# A nanobody against thymidylate synthase, read side chain by side chain

Our starting design is a 115-residue nanobody, modelled with its CDR2 region lying across the target, a thymidylate synthase from Pseudomonadota (the sequence may be just one domain).

Target sequence: MANIALTTRIERNPDLIATDMDGEVVMMSIAKGKYYGIDATGSDIWGWLEKPLTVAEIAEKLCAVYEVDEATAQADTLAFVAQMLEHEVVQVC

Starting nanobody: QVQLQESGGGLVQAGGSLRLSCAVSGITSPPDAYYWYRQAPGKQRELVAIIYLSGLKIYADSAKGRFTISRDNTKNTVYLQMDNLKPEDTAVYYCNAEGGDDDYWGQGTQVTVSS

In silico complex, binder last:
Amino acid sequence: MANIALTTRIERNPDLIATDMDGEVVMMSIAKGKYYGIDATGSDIWGWLEKPLTVAEIAEKLCAVYEVDEATAQADTLAFVAQMLEHEVVQVC
Amino acid sequence: QVQLQESGGGLVQAGGSLRLSCAVSGITSPPDAYYWYRQAPGKQRELVAIIYLSGLKIYADSAKGRFTISRDNTKNTVYLQMDNLKPEDTAVYYCNAEGGDDDYWGQGTQVTVSS
Repeated sequence: MANIALTTRIERNPDLIATDMDGEVVMMSIAKGKYYGIDATGSDIWGWLEKPLTVAEIAEKLCAVYEVDEATAQADTLAFVAQMLEHEVVQVC
Repeated sequence: QVQLQESGGGLVQAGGSLRLSCAVSGITSPPDAYYWYRQAPGKQRELVAIIYLSGLKIYADSAKGRFTISRDNTKNTVYLQMDNLKPEDTAVYYCNAEGGDDDYWGQGTQVTVSS
């Protein structure tokens, strides 16, 4: 169960090695032998996370780039961050 | 009545490729996630890949960069591209969708990889 809020600050899991392949980020954990992909809007969010950001800050960036209202951007960001946390693609900091 | 139907299986030599499709009908809104599973004779069903609506894709260790999951929301179709196939990939492949309280499965498509 992920207990995250708009104020939750997240960062990329530093154990991942990532490569951009035509708008899709392909990632691998060498330590765990797992690999992942992120495309669509998720790849933009991954790119922004080269520095730690809060959920609210990510949602603001989505509103700046896409035609989406703030409430929708916040809900979508909460869901995406929860999925990334569940699979250890990102971590809370 | 949500229905999933897999296709694209068949017989292929080791090193070859197949693209599986899962056509989804009867759906009013996209599920949060789609899954591919496989089951070889006498073995338990195992996860192969997940694709979330967000674009996040999760792969089982056995896929090892050889498989790619994708979706086309305009066709309500999920795909599994399988490259560099090995005899141990021989199994019935199932797609699965989870939405709300319901869990929907296709009937499966047979993939057979000969050496």

All structures and outcomes here are computer predictions, unchecked by experiment. Residues are numbered sequentially along each chain, without an antibody numbering scheme.

The binder's Lys57 and Tyr59 form backbone hydrogen bonds with the target's strand residues Gly37 and Tyr35, and binder Gly55 does the same with loop residue Asp39. Binder Tyr52, Ser54, Leu56 and Ile58 reach a helical surface that includes target Phe80, Gln83, Met84 and His87.

At each step a script makes substitutions in the baseline, meaning the best design so far. Substitutions always refer to the binder.

## CDR2 along the target's strand

Step 1 is S54T/I58Y/Y59F. In this model, it appears to leave the binder much worse at binding the target. In the baseline, Ser54 hydrogen-bonds to target Gln83, Ile58 rests against target Tyr36 and His87, and Tyr59 lies on target Tyr35 and Tyr36. The variant cannot be placed reliably, so we have no new contacts to read. A bulky ring at 58 may crowd its site, but any of the three substitutions could be responsible.

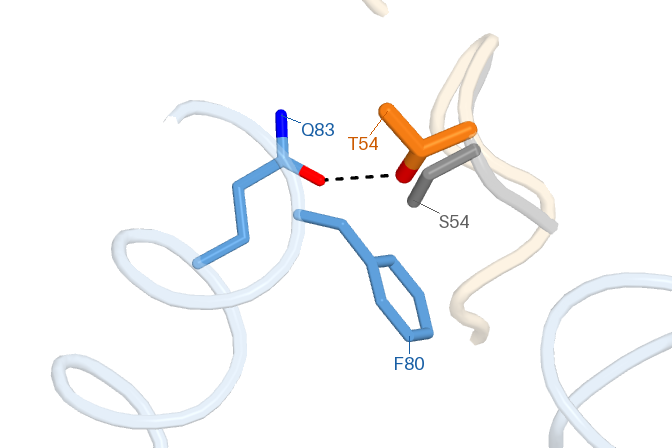
S54T near target Phe80 and Gln83, with the old side chain in gray, the new one in orange and target residues in blue. These views use one predicted model apiece and draw its polar contacts as dashes; only those that persist from model to model count as bonds in the text.

Step 2 is S54N/K57H/Y59M, and its predicted affinity stands below the baseline's. Lys57 forms salt bridges with target Glu24 and Asp39, whereas His57, usually uncharged, offers only a side-chain hydrogen bond to Glu24. Met59 keeps the backbone bond but gives up the aromatic packing. Asn54 trades the bond to target Gln83 for a backbone bond with target Gly42. The lost charge and ring plausibly outweigh that gain.

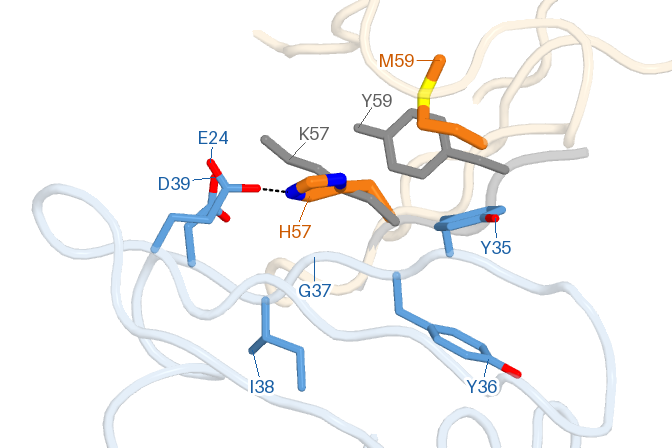
K57H and Y59M beside target Glu24, Tyr35, Tyr36 and Asp39.

## Leu56 between strand and helix

Step 3 is L56M, whose modelled interface is likely far poorer than the baseline's. Leu56 nestles among target Ile38, Gln83 and Met84, while the methionine variant finds no dependable position on the target. Both residues are hydrophobic and similar in size, which suggests that leucine's branched shape matters.

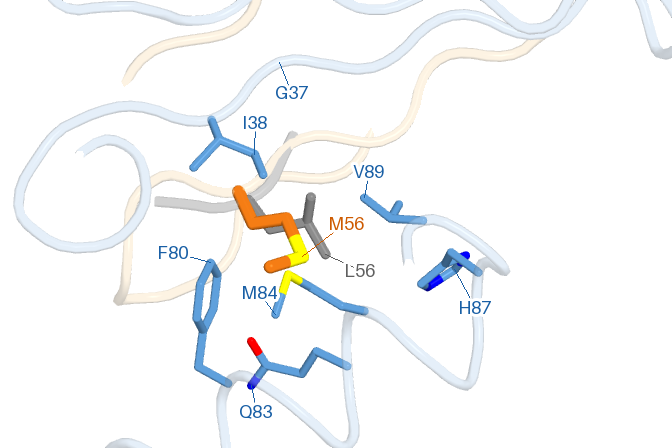
L56M laid onto the earlier design's pose, near target Ile38, Phe80, Gln83 and Met84.

Step 4, L56W, appears in this model to make the binder much weaker. Again the leucine's well-defined contacts give way to an uncertain placement. Tryptophan's rigid double ring probably does not fit a space that suits leucine. The starting design remains the baseline.

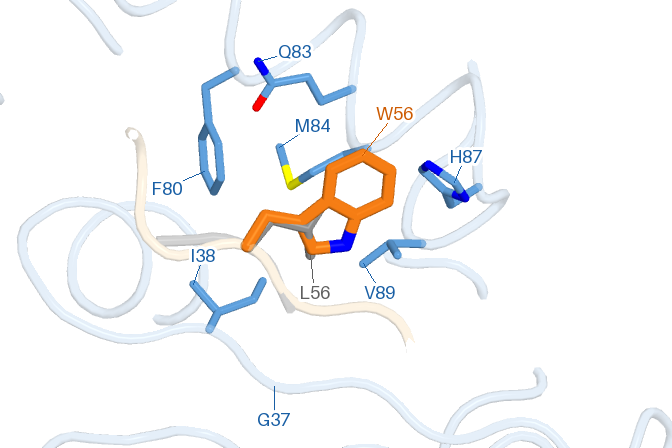
L56W laid onto the earlier design's pose, near target Ile38, Phe80, Met84 and His87.

## The helical face and the outlying loops

Step 5 is P30I/S54L/I58V. Predicted affinity stands above the baseline's, and all three substitutions are carried forward. Leu54 gives up serine's bond to target Gln83, but lies against target Asp76 and Phe80 and makes a backbone bond with Gly42. Val58 keeps isoleucine's partners, and position 30 in CDR1 has no lasting contact before or after.

Elsewhere, binder framework residues Asp61 and Arg71 gain salt bridges to target Lys34 and Asp39, respectively. Binder Lys57 loses its bridge to Asp39, and Leu56 leaves target Ile38. A nonpolar side chain beside Phe80 is chemically sensible, though this step cannot assign the credit.

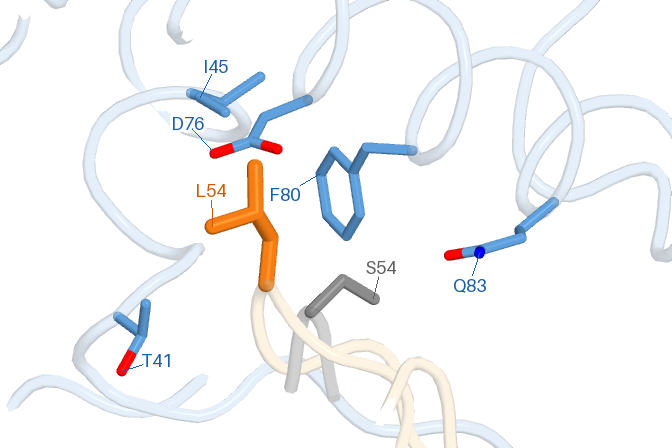
S54L among target Thr41, Ile45, Asp76, Phe80 and Gln83.

Step 6 is G99K in CDR3. Its modelled interface is likely better than the baseline's, so it is kept. Neither glycine nor lysine makes a persistent contact with the target here, and the contacts do not explain the gain.

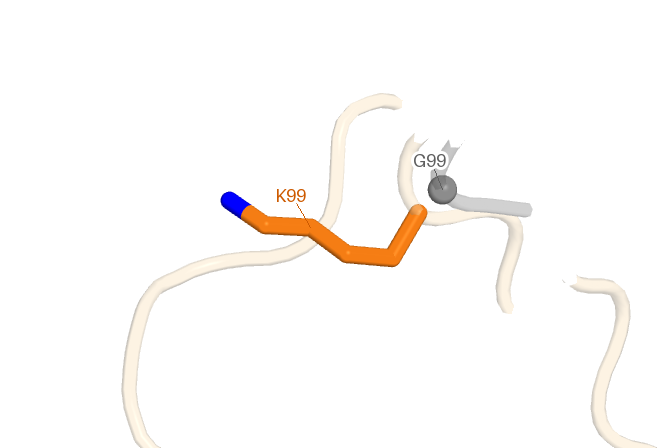
G99K, with no target residue close enough to be drawn.

Step 7, L53F/V58I, appears in this model to leave binding about where it was, and the baseline stays. Phe53, like leucine, only grazes target Thr41 and Asp76. Ile58 meets target Tyr36 and His87 just as valine does, although binder Tyr59 loses its backbone bond to target Tyr35. Position 58 seems to accept either branched side chain.

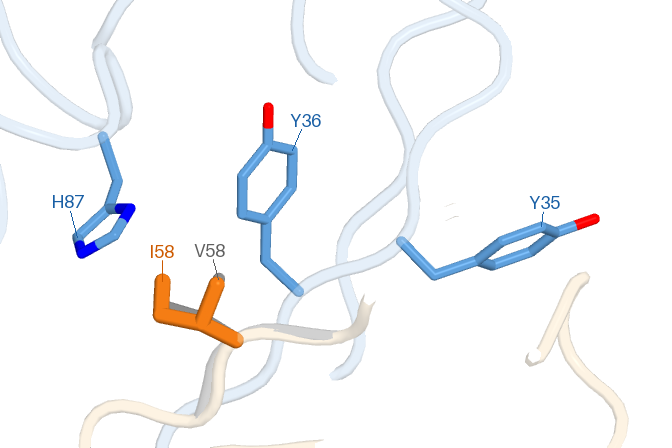
V58I beside target Tyr35, Tyr36 and His87.

Step 8 is Y52M/L54F/V58I, and computed affinity falls below the baseline's. Met52 still touches target Gln83 and His87 but lacks tyrosine's hydrogen bond to His87. Phe54 reaches further than leucine, adding target Thr41, Ile45 and Leu62, and binder Asp32 and Leu53 also gain contacts. Meanwhile, the binder loses Leu56's contact with Gln83, Tyr59's with Tyr36 and Asp61's bridge to Lys34. The larger ring may shift the binder, or the missing hydroxyl may be costly. Either way, a better-filled patch need not improve the whole interface.

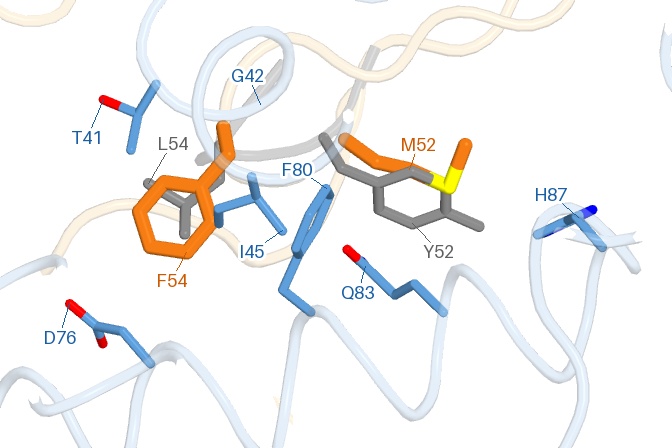
L54F and Y52M near target Thr41, Ile45, Phe80, Gln83 and His87.

## The rings of target Tyr36 and His87

Step 9 is V58Q, with a modelled interface likely much worse than the baseline's. Val58 sits against the rings of target Tyr36 and His87, but with glutamine the binder has no convincing placement. Because this substitution comes alone, we can infer that the site prefers a compact hydrocarbon to a longer side chain whose amide needs hydrogen-bond partners.

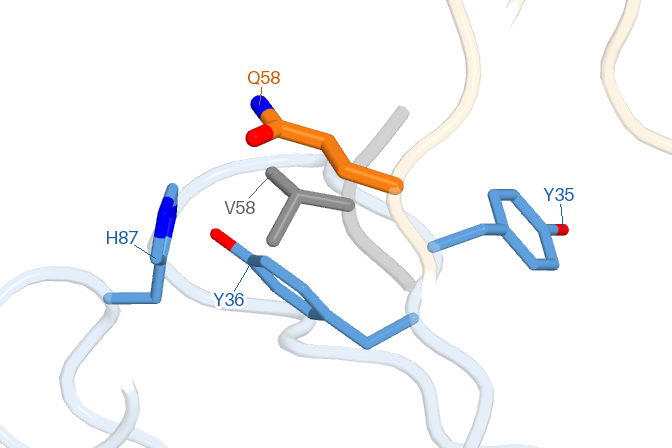
V58Q near target Tyr35, Tyr36 and His87.

Step 10, Y52N/L56F/V58G, appears in this model to weaken binding greatly. In the baseline, Tyr52 and Val58 both meet target His87, and Leu56 now rests on target Phe80, Gln83 and Met84. The variant's position is too uncertain to give contacts. It removes packing surface at 52 and 58 while adding bulk at 56, and we cannot separate these effects.

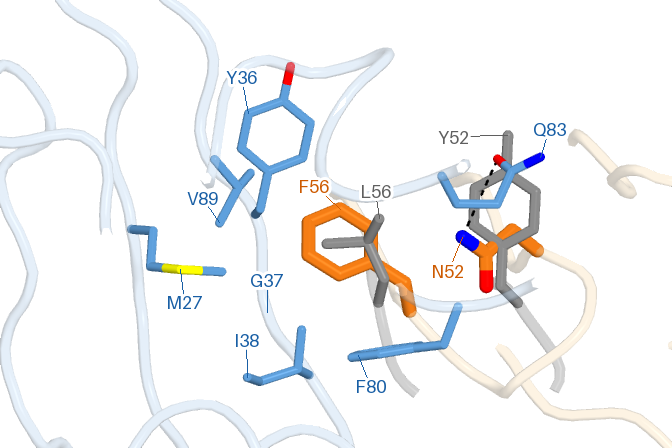
L56F and Y52N near target Tyr36, Ile38, Phe80 and Gln83.

## The CDR2 turn and target Asp76

Step 11 is L53K/D103S. Predicted affinity rises above the baseline's, and both substitutions are carried forward. Where Leu53 merely brushes target Thr41 and Asp76, Lys53 forms a salt bridge with Asp76. Position 103 in CDR3 has no stable contact as either residue. The new charge pair is the natural explanation, although it is not tested alone.

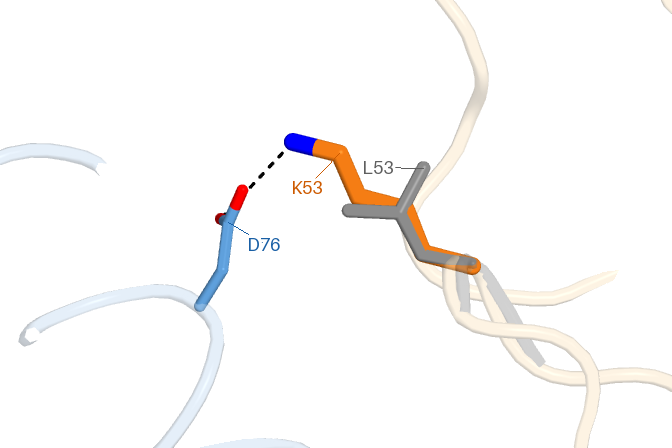
L53K beside target Asp76.

Step 12 is Y52H/G55H/K57Q, whose modelled interface is likely far worse than the baseline's. Before the change, Tyr52 bonds to target His87, Gly55 to the backbone of target Asp39, and Lys57 pairs with target Glu24. Afterwards no trustworthy arrangement emerges. The shorter ring at 52, the added bulk at 55 and the lost charge at 57 could each contribute.

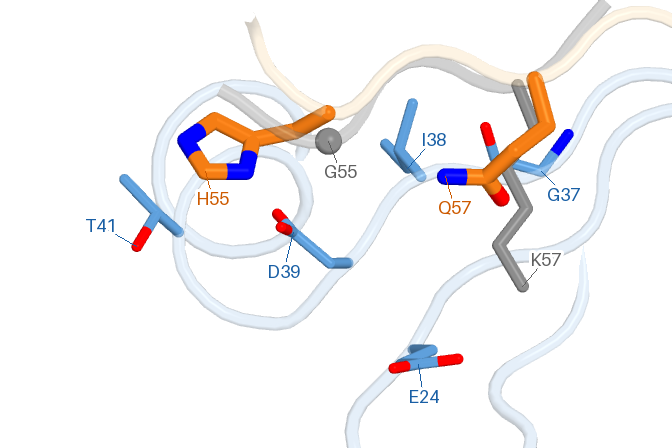
G55H and K57Q near target Glu24, Gly37, Asp39 and Thr41.

Step 13, G55Y, appears in this model to leave the binder far worse at binding. Tyr55 contacts target Thr41, Gly42 and Phe80, but glycine's backbone bond to Asp39 disappears. So do binder Leu54's bond to Gly42 and the salt bridges of Lys53 and Lys57. New contacts from binder Leu56 and Asp61 evidently do not compensate. Glycine probably lets the turn approach the target more closely than a bulky residue can.

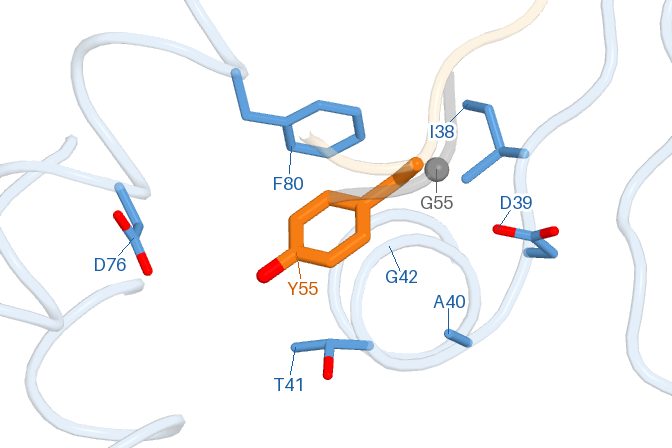
G55Y near target Asp39, Thr41, Gly42 and Phe80.

## Around target Gln83, and out to CDR3

Step 14 is Y52H/L56M/V58H, and its computed affinity stands far below the baseline's. His52 bonds to target Gln83 and loses tyrosine's contact with His87. Met56 leaves target Gln83 and Met84 for Tyr36 and His87, while staying on Phe80. His58 keeps valine's partners, but neighbouring Tyr59 loses its backbone bond to target Tyr35 and its contact with Tyr36. This suggests a displaced CDR2 and agrees with the poor prediction for L56M alone.

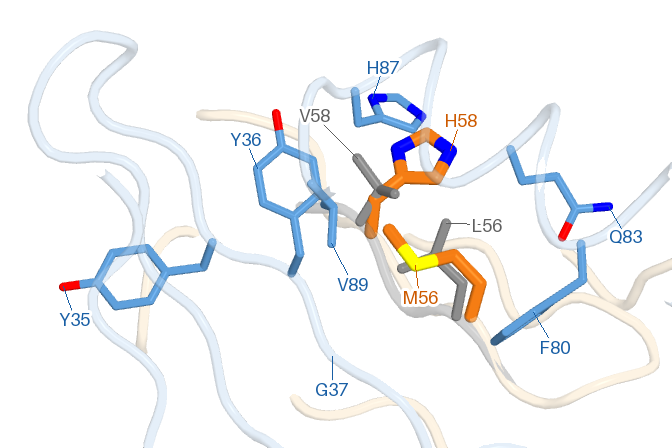
L56M and V58H among target Tyr36, Phe80, Gln83 and His87.

Step 15 is D32S/Y52R, with a modelled interface likely much poorer than the baseline's. Arg52 touches target Gln83 but loses both the packing and the hydrogen bond that tyrosine makes with His87. Binder Ile51, Lys53 and Lys64 pick up contacts elsewhere. Position 32 in CDR1 has no consistent contact either way, so losing Tyr52 is the likelier cause, though it is not isolated.

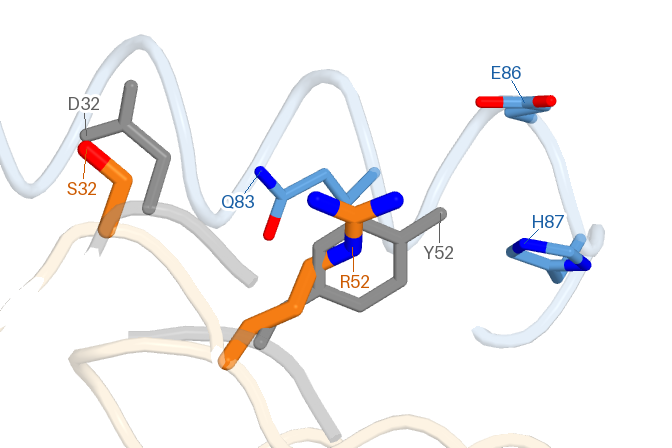
Y52R and D32S, with target Gln83, Glu86 and His87.

Step 16, D102G, appears in this model to make binding neither better nor worse, and it is not adopted. Neither residue engages the target persistently from this CDR3 position, consistent with the lack of effect.

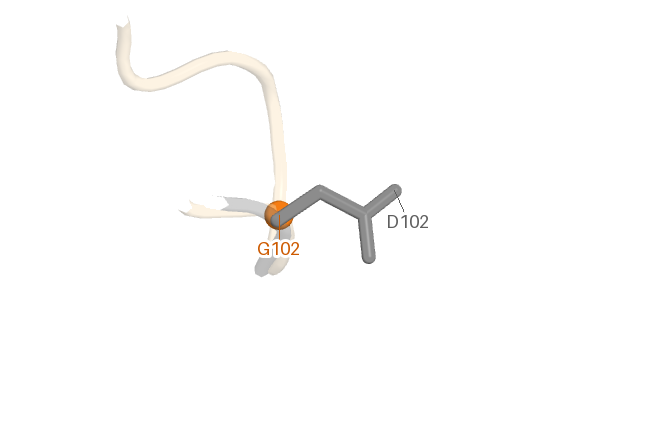
D102G, with no target residue near enough to show.

## What the target asks of a binder

The best design comes from step 11 and carries P30I/L53K/S54L/I58V/G99K/D103S. Its interface is confidently modelled, and it is predicted to bind far better than the start.

Final nanobody: QVQLQESGGGLVQAGGSLRLSCAVSGITSIPDAYYWYRQAPGKQRELVAIIYKLGLKVYADSAKGRFTISRDNTKNTVYLQMDNLKPEDTAVYYCNAEKGDDSYWGQGTQVTVSS

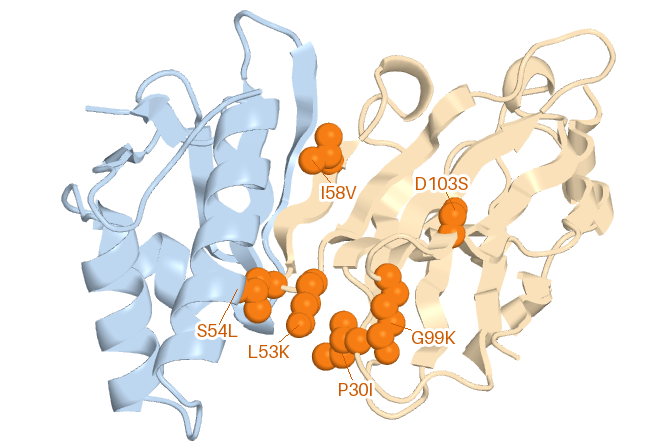
The whole final complex, with the target in pale blue, the binder in pale orange and side chains that differ from the start as orange spheres.

The predictions favor an interface carried by binder positions 52 to 59, anchored by backbone bonds to target Tyr35, Gly37, Asp39 and Gly42. Single substitutions give the firmest guidance: keep glycine at 55, leucine at 56 against target Phe80, Gln83 and Met84, and valine or the similar isoleucine at 58 against Tyr36 and His87. Combined substitutions point, less firmly, to tyrosine at 52 for target His87, leucine at 54 for Phe80, and tyrosine at 59 for Tyr35 and Tyr36.

Around this core, the predictions favor complementary charges: binder Lys53 with target Asp76, Lys57 with Glu24, Arg71 with Asp39, and Asp61 with Lys34. Lysine at 99 also helps, for reasons the contacts do not reveal. They weigh against bulk at 55, methionine or large rings at 56, polar side chains at 58, and new contacts won at the expense of the backbone bonds and salt bridges.